The target is the thiamine-binding protein domain-containing protein from Nocardioides.

Target sequence: MIVAMSISPGTADETGSVSEAVAAAVRVVKESGLPYELNSMFTNIEGEWDEVMAVVKQAVDVVTAVSPRVGLVLKADIRPGWDGQLTAKVERVERLLEG

Starting minibinder sequence: GLEQKLRNEIRKFIERFPRQVKEILSARQEVIEAIKEVERLAKEGKDGGELREKQIELIIKIALLNAMIKELLTFIKVSFRKFANLIQQIANNN

Predicted structure:
């Protein structure tokens, strides 16, 4: 499956640490070892259902450690038996850039 | 085939497991350094703003470490479930 995830900390951040918490949430995704890509609106994550949803939960939990309110938007594209879609896109672009 | 799928899943596990352990150990070290920084500021009598900022950084680093440990546990669980399923499918084809 591929999930597009957007995490928005609430405006009630008492410490101004919102950007640090968001960065830590992105690091959760990076350290999961799952294929991922970042864009201006979303973090895309590819993997098995349990793997992806655990990463989403852990990313949210990092933000809720310092933010009393968190908005979460998820869009999932579920294609049984498909994998490597994010990695194949990156590898193709990298080959073109190297050539 | 099924045997190649099993070999691929095993290879993925062997490559990723040590890297995730290394990243957990690095995140643990970041927590240790953050604890030392909070302790230093508290002993120096720094104002509450700077100390509070470092306390929040420590909280975030602890949360990140915990998340990375849970991610490793999920990776192990999912990997062994895939191994068991593929082994059973191979056995069923004999």
């Amino acid at each position: 499956m591929i999930v597009a995830m957007s995490i928005s900390p609430g405006t009630a951040d008492e410490t101004g640490s919102v950007s640090e918490a968001v960065a830590a949430a992105v690091r959760v995704v990076k350290e999961s070892g799952l294929p991922y890509e970042l864009n201006s609106m979303f973090t895309n994550i590819e993997g098995e259902w349990d793997e992806v949803m655990a990463v989403v939960k852990q990313a949210v939990d990092v933000v809720t450690a310092v933010s009393p309110r968190v908005g979460l938007v998820l869009k999932a594209d579920i294609r049984p038996g498909w994998d490597g879609q994010l990695t194949a896109k990156v590898e193709r672009v990298e080959r073109l850039l190297e050539g | 085939g099924l045997e190649q799928k099993l070999r691929n899943e095993i290879r993925k596990f062997i490559e990723r497991f040590p890297r995730q352990v290394k990243e957990i150990l690095s995140a643990r070290q970041e927590v240790i350094e953050a604890i030392k920084e909070v302790e230093r500021l508290a002993k120096e009598g720094k104002d509450g703003g700077e100390l509070r900022e470092k306390q929040i950084e420590l909280i975030i680093k602890i949360a990140l470490l915990n998340a990375m440990i849970k991610e490793l546990l999920t990776f192990i669980k999912v990997s062994f479930r895939k191994f068991a399923n593929l082994i059973q499918q191979i056995a069923n084809n004999n």

All structures and outcomes here are computed predictions rather than measurements, and real binding may differ.

Round 1. The binder's S26, on helix 1, has no steady contact with the target. What does S26R do?

Prediction: The substitution is expected to leave affinity about the same. The new arginine only grazes target R27 and appears to add little, so the starting design stays the best so far.

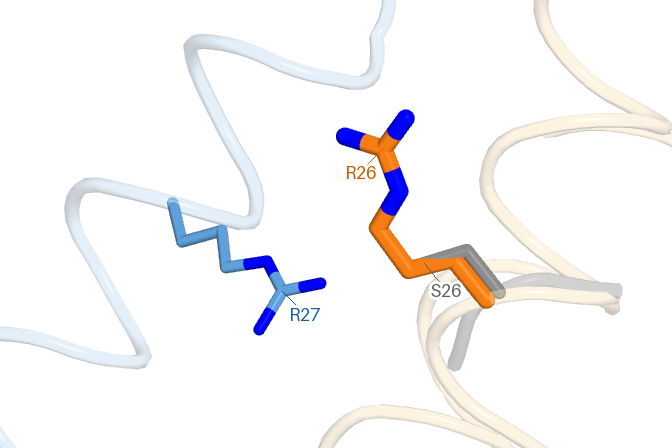
S26R beside target R27, with the old side chain in gray, the new one in orange and the target in blue. Here and below, any dashes link polar atoms that lie close in one sampled model; the discussion ignores those that don't recur across predictions.

Round 2. Binder R16, also on helix 1, hydrogen-bonds to the backbone of target S32 and rests against target G33. How does R16K, which keeps the charge, fare?

Prediction: It is expected to reduce affinity, and R16 stays. The variant cannot be placed on the target with confidence. Positive charge alone seems insufficient here, and arginine's longer reach and extra hydrogen-bond donors may matter.

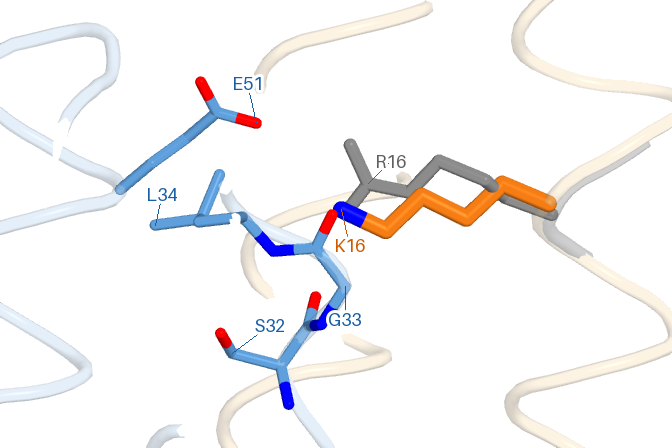
R16K laid onto the earlier design's pose, near target S32, G33, L34 and E51.

Round 3. Binder E23 lies against the like-charged target E31, while I60, on helix 2, nestles among target E20, A21 and V66. What follows from E23K+I60Q?

Prediction: The pair is predicted to be very harmful and is dropped. No reliable binding arrangement emerges. A plausible cause is that polar glutamine suits the largely nonpolar site of I60 poorly, although this round cannot separate the two substitutions.

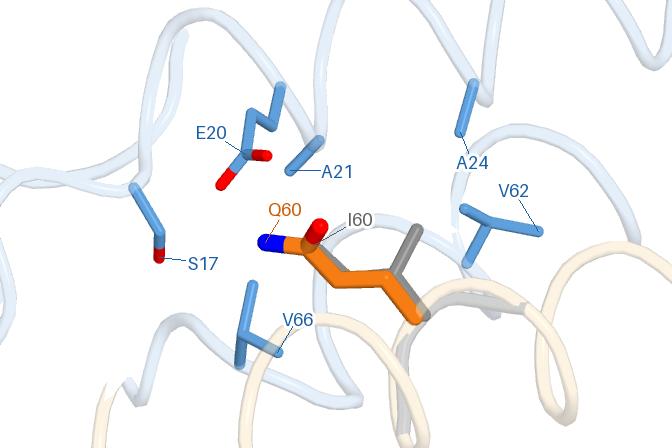
I60Q overlaid on the earlier pose, among target S17, E20, A21, A24, V62 and V66.

Round 4. On binder helix 2, I56 touches target S17 and A63 touches target V62. What happens when both become aromatic in I56Y+A63W?

Prediction: Affinity is expected to be greatly reduced, so neither substitution is kept. The binder's position becomes uncertain, perhaps because one or both rings are too large to fit between the two proteins.

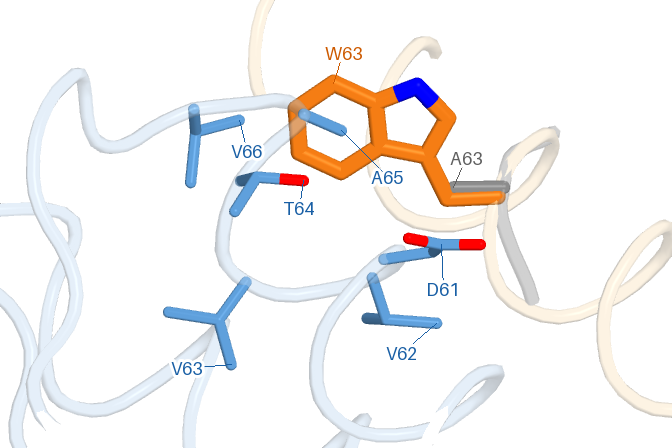
A63W overlaid on the earlier pose, beside target residues D61 through V66.

Round 5. Binder E53, on helix 2, has no steady partner, and E57, a turn along, sits near the negative charge of target E20. What comes of E53R+E57S?

Prediction: Together they are expected to enhance affinity greatly, and this becomes the best design so far. R53 lies against target T15 and S17, hydrogen-bonds to S17 and the T15 backbone, and forms a salt bridge with target E20. That glutamate also gains a hydrogen bond from binder S57 and a salt bridge with binder K61. The pair probably turns repulsion around target E20 into attraction.

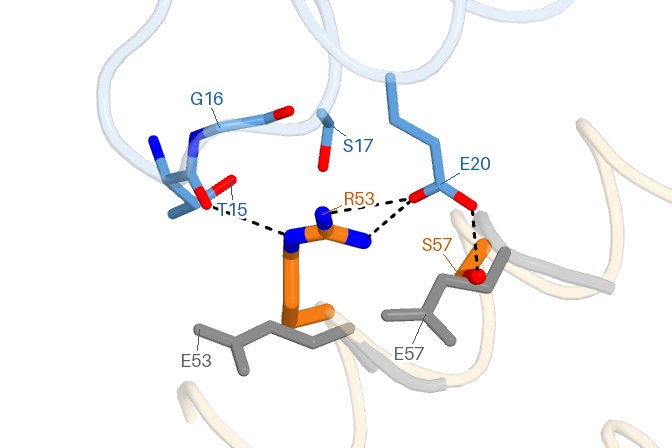
E53R+E57S with target T15, G16, S17 and E20.

Round 6. In this new background, binder A63 still sits against target V62. What does A63W do by itself?

Prediction: It is predicted to be very harmful, and alanine stays. Again no dependable complex is modelled, and this time the tryptophan alone is responsible. The helices likely approach so closely here that a methyl group fits where a double ring cannot.

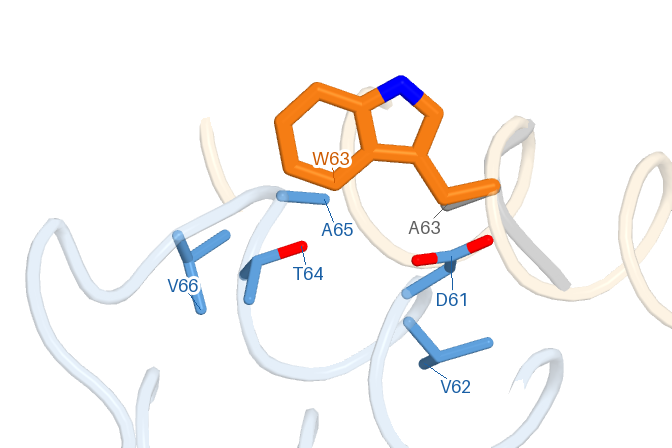
A63W superimposed on the earlier pose, near target D61, V62, T64, A65 and V66.

Round 7. Binder Q88, near the end of helix 2, makes no lasting contact with the target. How does Q88K affect the design?

Prediction: The change is predicted to be harmless but brings no gain, and it is not kept. Lysine finds no steady partner either, presumably because it lies too far from the target.

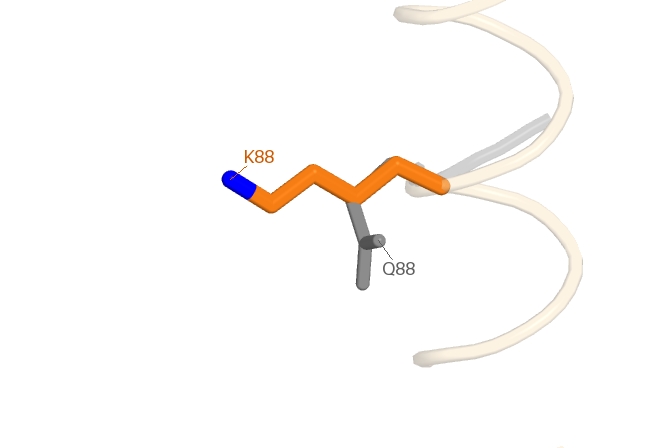
Q88K with the old binder laid onto the new pose and no target residue near enough to draw.

Round 8. Binder R53 engages target T15, S17 and E20. What if R53E restores the glutamate while S57 remains?

Prediction: Reduced affinity is expected, so R53 is retained. Glutamate holds none of the arginine's contacts and is probably repelled by target E20. The loss is less marked than the gain in round 5, which suggests that E57S contributes as well.

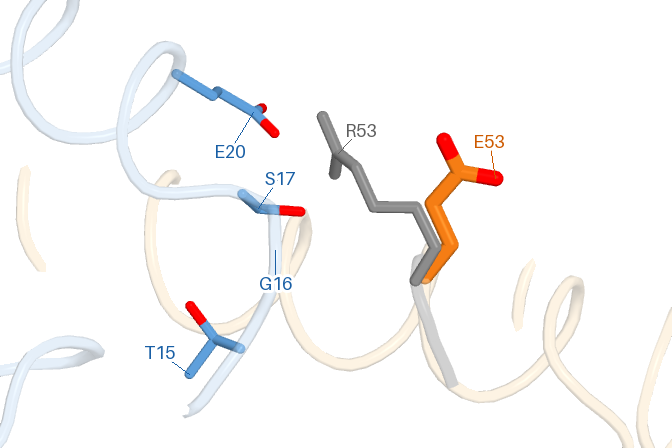
R53E near target T15, G16, S17 and E20.

Round 9. Binder V78, on helix 2, leans on target E51. What is the effect of a polar side chain there, V78N?

Prediction: Expected affinity hardly moves, and valine stays. Asparagine only brushes target E51, while binder T74 and K82 lose their packing against target A54 and E48, respectively. This end of the interface seems to tolerate some loosening.

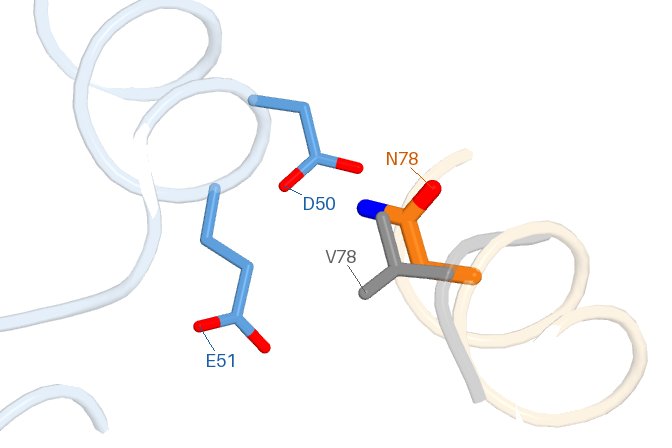
V78N beside target D50 and E51.

Round 10. Binder K70 rests on target Q58, and R53 reaches target T15, S17 and E20. Where does R53E+K70Y leave the design?

Prediction: This combination is predicted to be harmful and is set aside. Y70 touches target A54 as well as Q58, but E53 has no steady contact. The result resembles R53E alone, so the glutamate probably explains the loss, and the tyrosine does not make up for it.

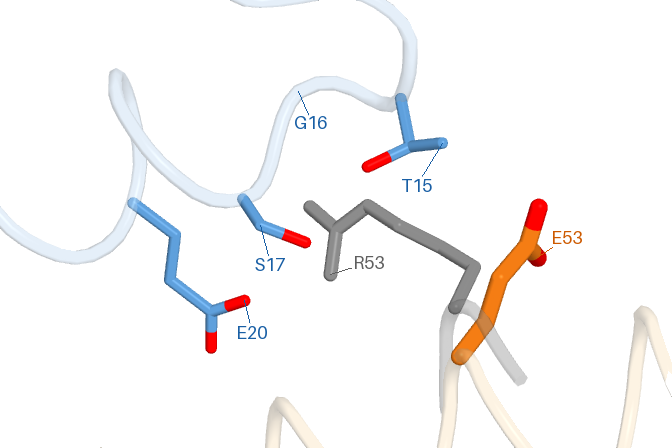
R53E, from R53E+K70Y, with target T15, G16, S17 and E20.

Round 11. Binder T74 meets target A54, far along helix 2 from where R53 meets target T15, S17 and E20. What about R53N+T74W?

Prediction: A large reduction in affinity is expected, and the pair is not carried forward. N53 keeps only a contact with target T15. W74 lies against target D50 and E51, while binder V78 and K82 lose their packing and binder R81 loses its salt bridge to target D50. The bulky ring may pry this end of the helix away, though the shorter residue at position 53 could share the blame.

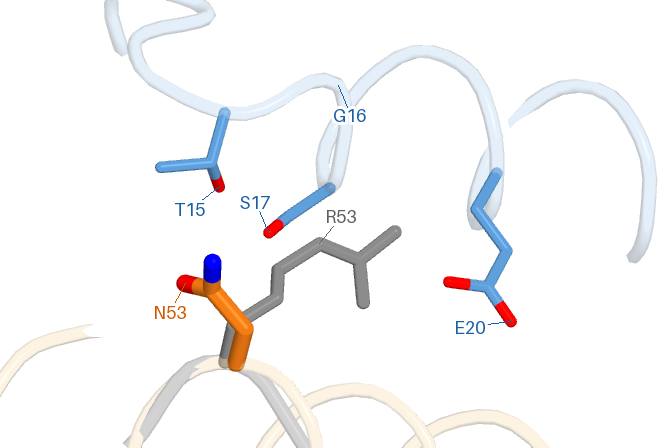
R53N near target T15, G16, S17 and E20.

Round 12. Back on helix 1, binder E23 presses against target E31, acid beside acid. What does E23A do?

Prediction: It is predicted to be helpful, and it joins E53R+E57S in the best design so far. Alanine still touches target E31, and binder M68 gains a contact with target R27. The likely benefit is that the packing survives while the charge repulsion disappears.

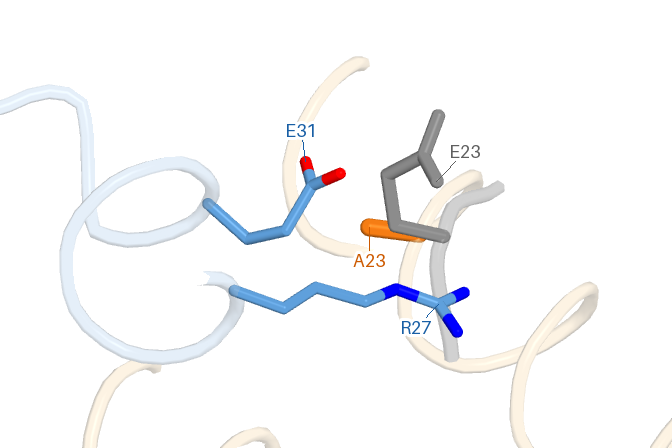
E23A with target R27 and E31.

Round 13. Binder R53 offers hydrogen bonds to target T15 and S17 and a positive charge to target E20. How does the uncharged R53Q compare?

Prediction: The substitution is predicted to be harmless, though no improvement, and R53 stays. Glutamine retains only packing against target T15. Binder Q20 gains a hydrogen bond to the target S32 backbone as R16 loses its own, and binder A63 and M68 lose contact with target V62 and R27, respectively. Taken with round 8, this suggests that avoiding a negative charge at position 53 matters more than making a salt bridge.

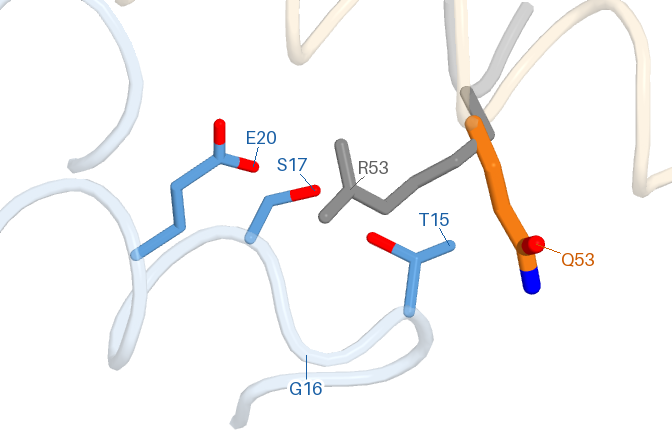
R53Q beside target T15, G16, S17 and E20.

Round 14. Binder F75, on helix 2, just skims target E51. What changes with the larger ring of F75W?

Prediction: Little change in affinity is expected, and the substitution is left out. Tryptophan also just skims target E51, while binder M68 and E71 slip away from target R27 and V28, respectively. Position 75 seems too peripheral for the extra surface to count.

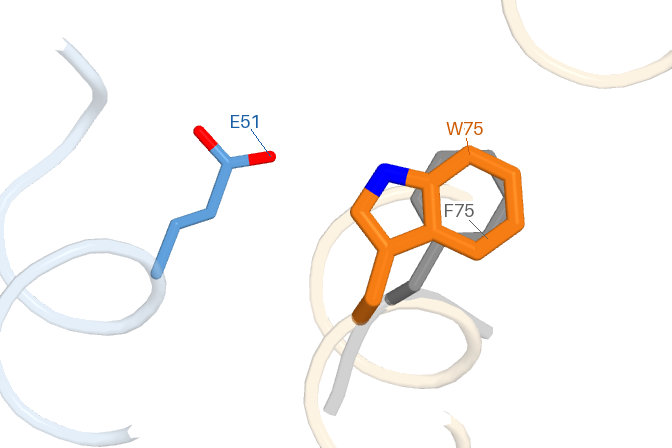
F75W next to target E51.

Round 15. Binder Q20, on helix 1, lightly touches target E31 and S32, and L65, on helix 2, has no steady target contact. What results from Q20R+L65F?

Prediction: The pair is predicted to be neutral and is not adopted. R20 lies against target S32 and hydrogen-bonds to its backbone, but binder R16 loses its bond there. Binder E71 trades target V28 and S32 for Q58, and F65 finds no partner. The gains and losses may simply cancel.

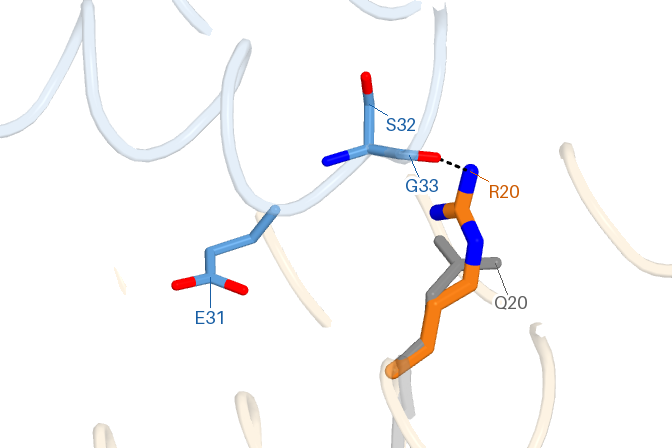
Q20R with target E31, S32 and G33.

Round 16. Binder S57 hydrogen-bonds to target E20, and I60 fits against target E20, A21 and V66. How does S57K+I60H fare?

Prediction: It is expected to reduce affinity sharply and is discarded. K57 forms a salt bridge with target E20, and H60 hydrogen-bonds to the same residue, touching it and target V66 but no longer A21. Binder I59 replaces I56 against target V66, A23 leaves target E31, and R53 loses its bond to the target T15 backbone. The new polar bonds apparently cannot repay the disturbed fit. As in round 3, losing I60 is a suspect, but it is not tested alone.

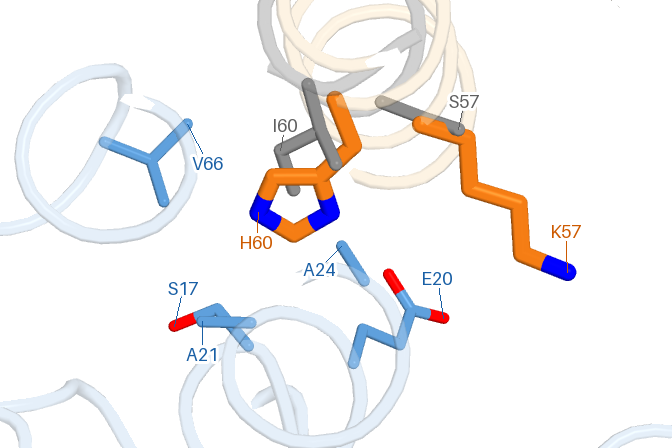
S57K+I60H among target S17, E20, A21, A24 and V66.

Round 17. Binder E71, on helix 2, is tucked against target V28, S32 and V55. What is the effect of E71V?

Prediction: Enhanced affinity is expected, making this the best design so far. Valine contacts target S32, V55 and Q58. Binder Q20 now settles against target S32 and hydrogen-bonds to its backbone, and binder T74 reaches target D50. Burying a charge is costly, so a compact hydrophobic side chain probably suits this partly nonpolar patch better.

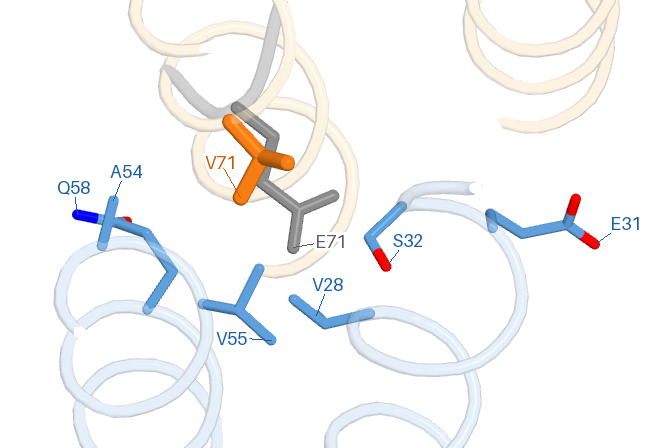
E71V amid target V28, E31, S32, A54, V55 and Q58.

Round 18. Binder A27, on helix 1, makes only glancing contact with target R27. What does A27T do?

Prediction: Affinity is expected to stay about level, so alanine remains. Threonine hydrogen-bonds to target R27, while binder K61 loses its salt bridge with target E20. One change may offset the other, or the new bond may be worth little more than the bonds to water it replaces.

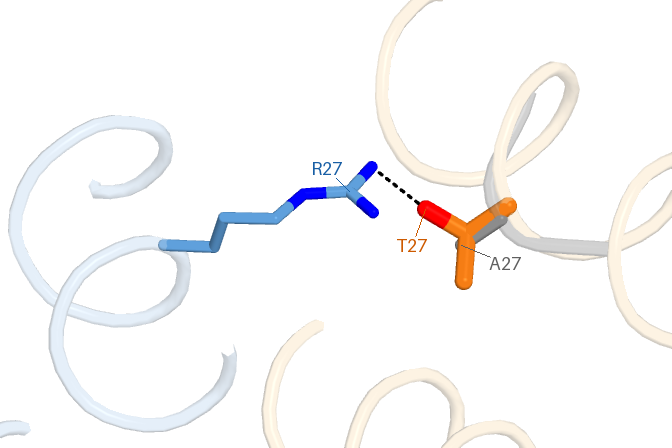
Binder A27T beside target R27.

Round 19. Binder A23 rests on target E31. What happens when A23R puts a positive charge there?

Prediction: It is predicted to be harmless without being helpful, and A23 is kept. Arginine lies along target E31 and hydrogen-bonds to its backbone rather than forming a salt bridge. Binder Q20 and R53 gain bonds to the backbones of target E31 and G16, respectively, but Q20 loses its packing against target S32, as does binder M68 against target E31. Removing the acid seems to be what counts at position 23.

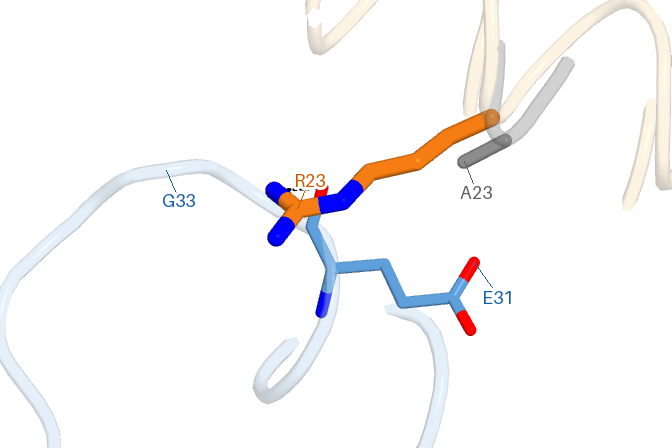
A23R with target E31 and G33.

The best design overall is that of round 17, which carries E23A+E53R+E57S+E71V. It is predicted to bind far better than the starting design, and its interface is modelled with confidence.

Final sequence: GLEQKLRNEIRKFIERFPRQVKAILSARQEVIEAIKEVERLAKEGKDGGELRRKQISLIIKIALLNAMIKVLLTFIKVSFRKFANLIQQIANNN

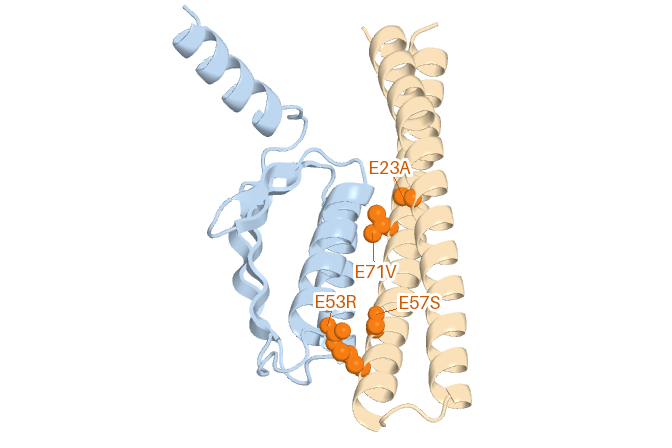
The final complex, with the target in pale blue, the binder in pale orange and the side chains of E23A+E53R+E57S+E71V as orange spheres.

What, then, does this target want from a binder? The predictions favor a closely fitting, nonpolar face on helix 2: I60 against target A21 and V66, a small A63 against target V62, L64 against target A24 and R27, and a compact V71 against target S32, V55 and Q58. Around that face they favor side chains compatible with the target's acids. Near target E20, this means arginine or glutamine at binder position 53, accompanied by S57 and K61. Opposite target E31, alanine or arginine serves at position 23. Position 16 does better with arginine than lysine, and in the final model it reaches both target E51 and the S32 backbone. Binder E30, R81 and K82 add salt bridges to target R27, D50 and E48, respectively, although no round substitutes them.

The predictions disfavor acidic side chains facing target E20 or E31, glutamate at binder position 71, and tryptophan at position 63. Polar replacements for I60 and a bulky ring at position 74 also look risky, with the caution that both are seen only in paired substitutions. Overall, they favor relieving charge conflicts and preserving the central fit over adding contacts at the rim.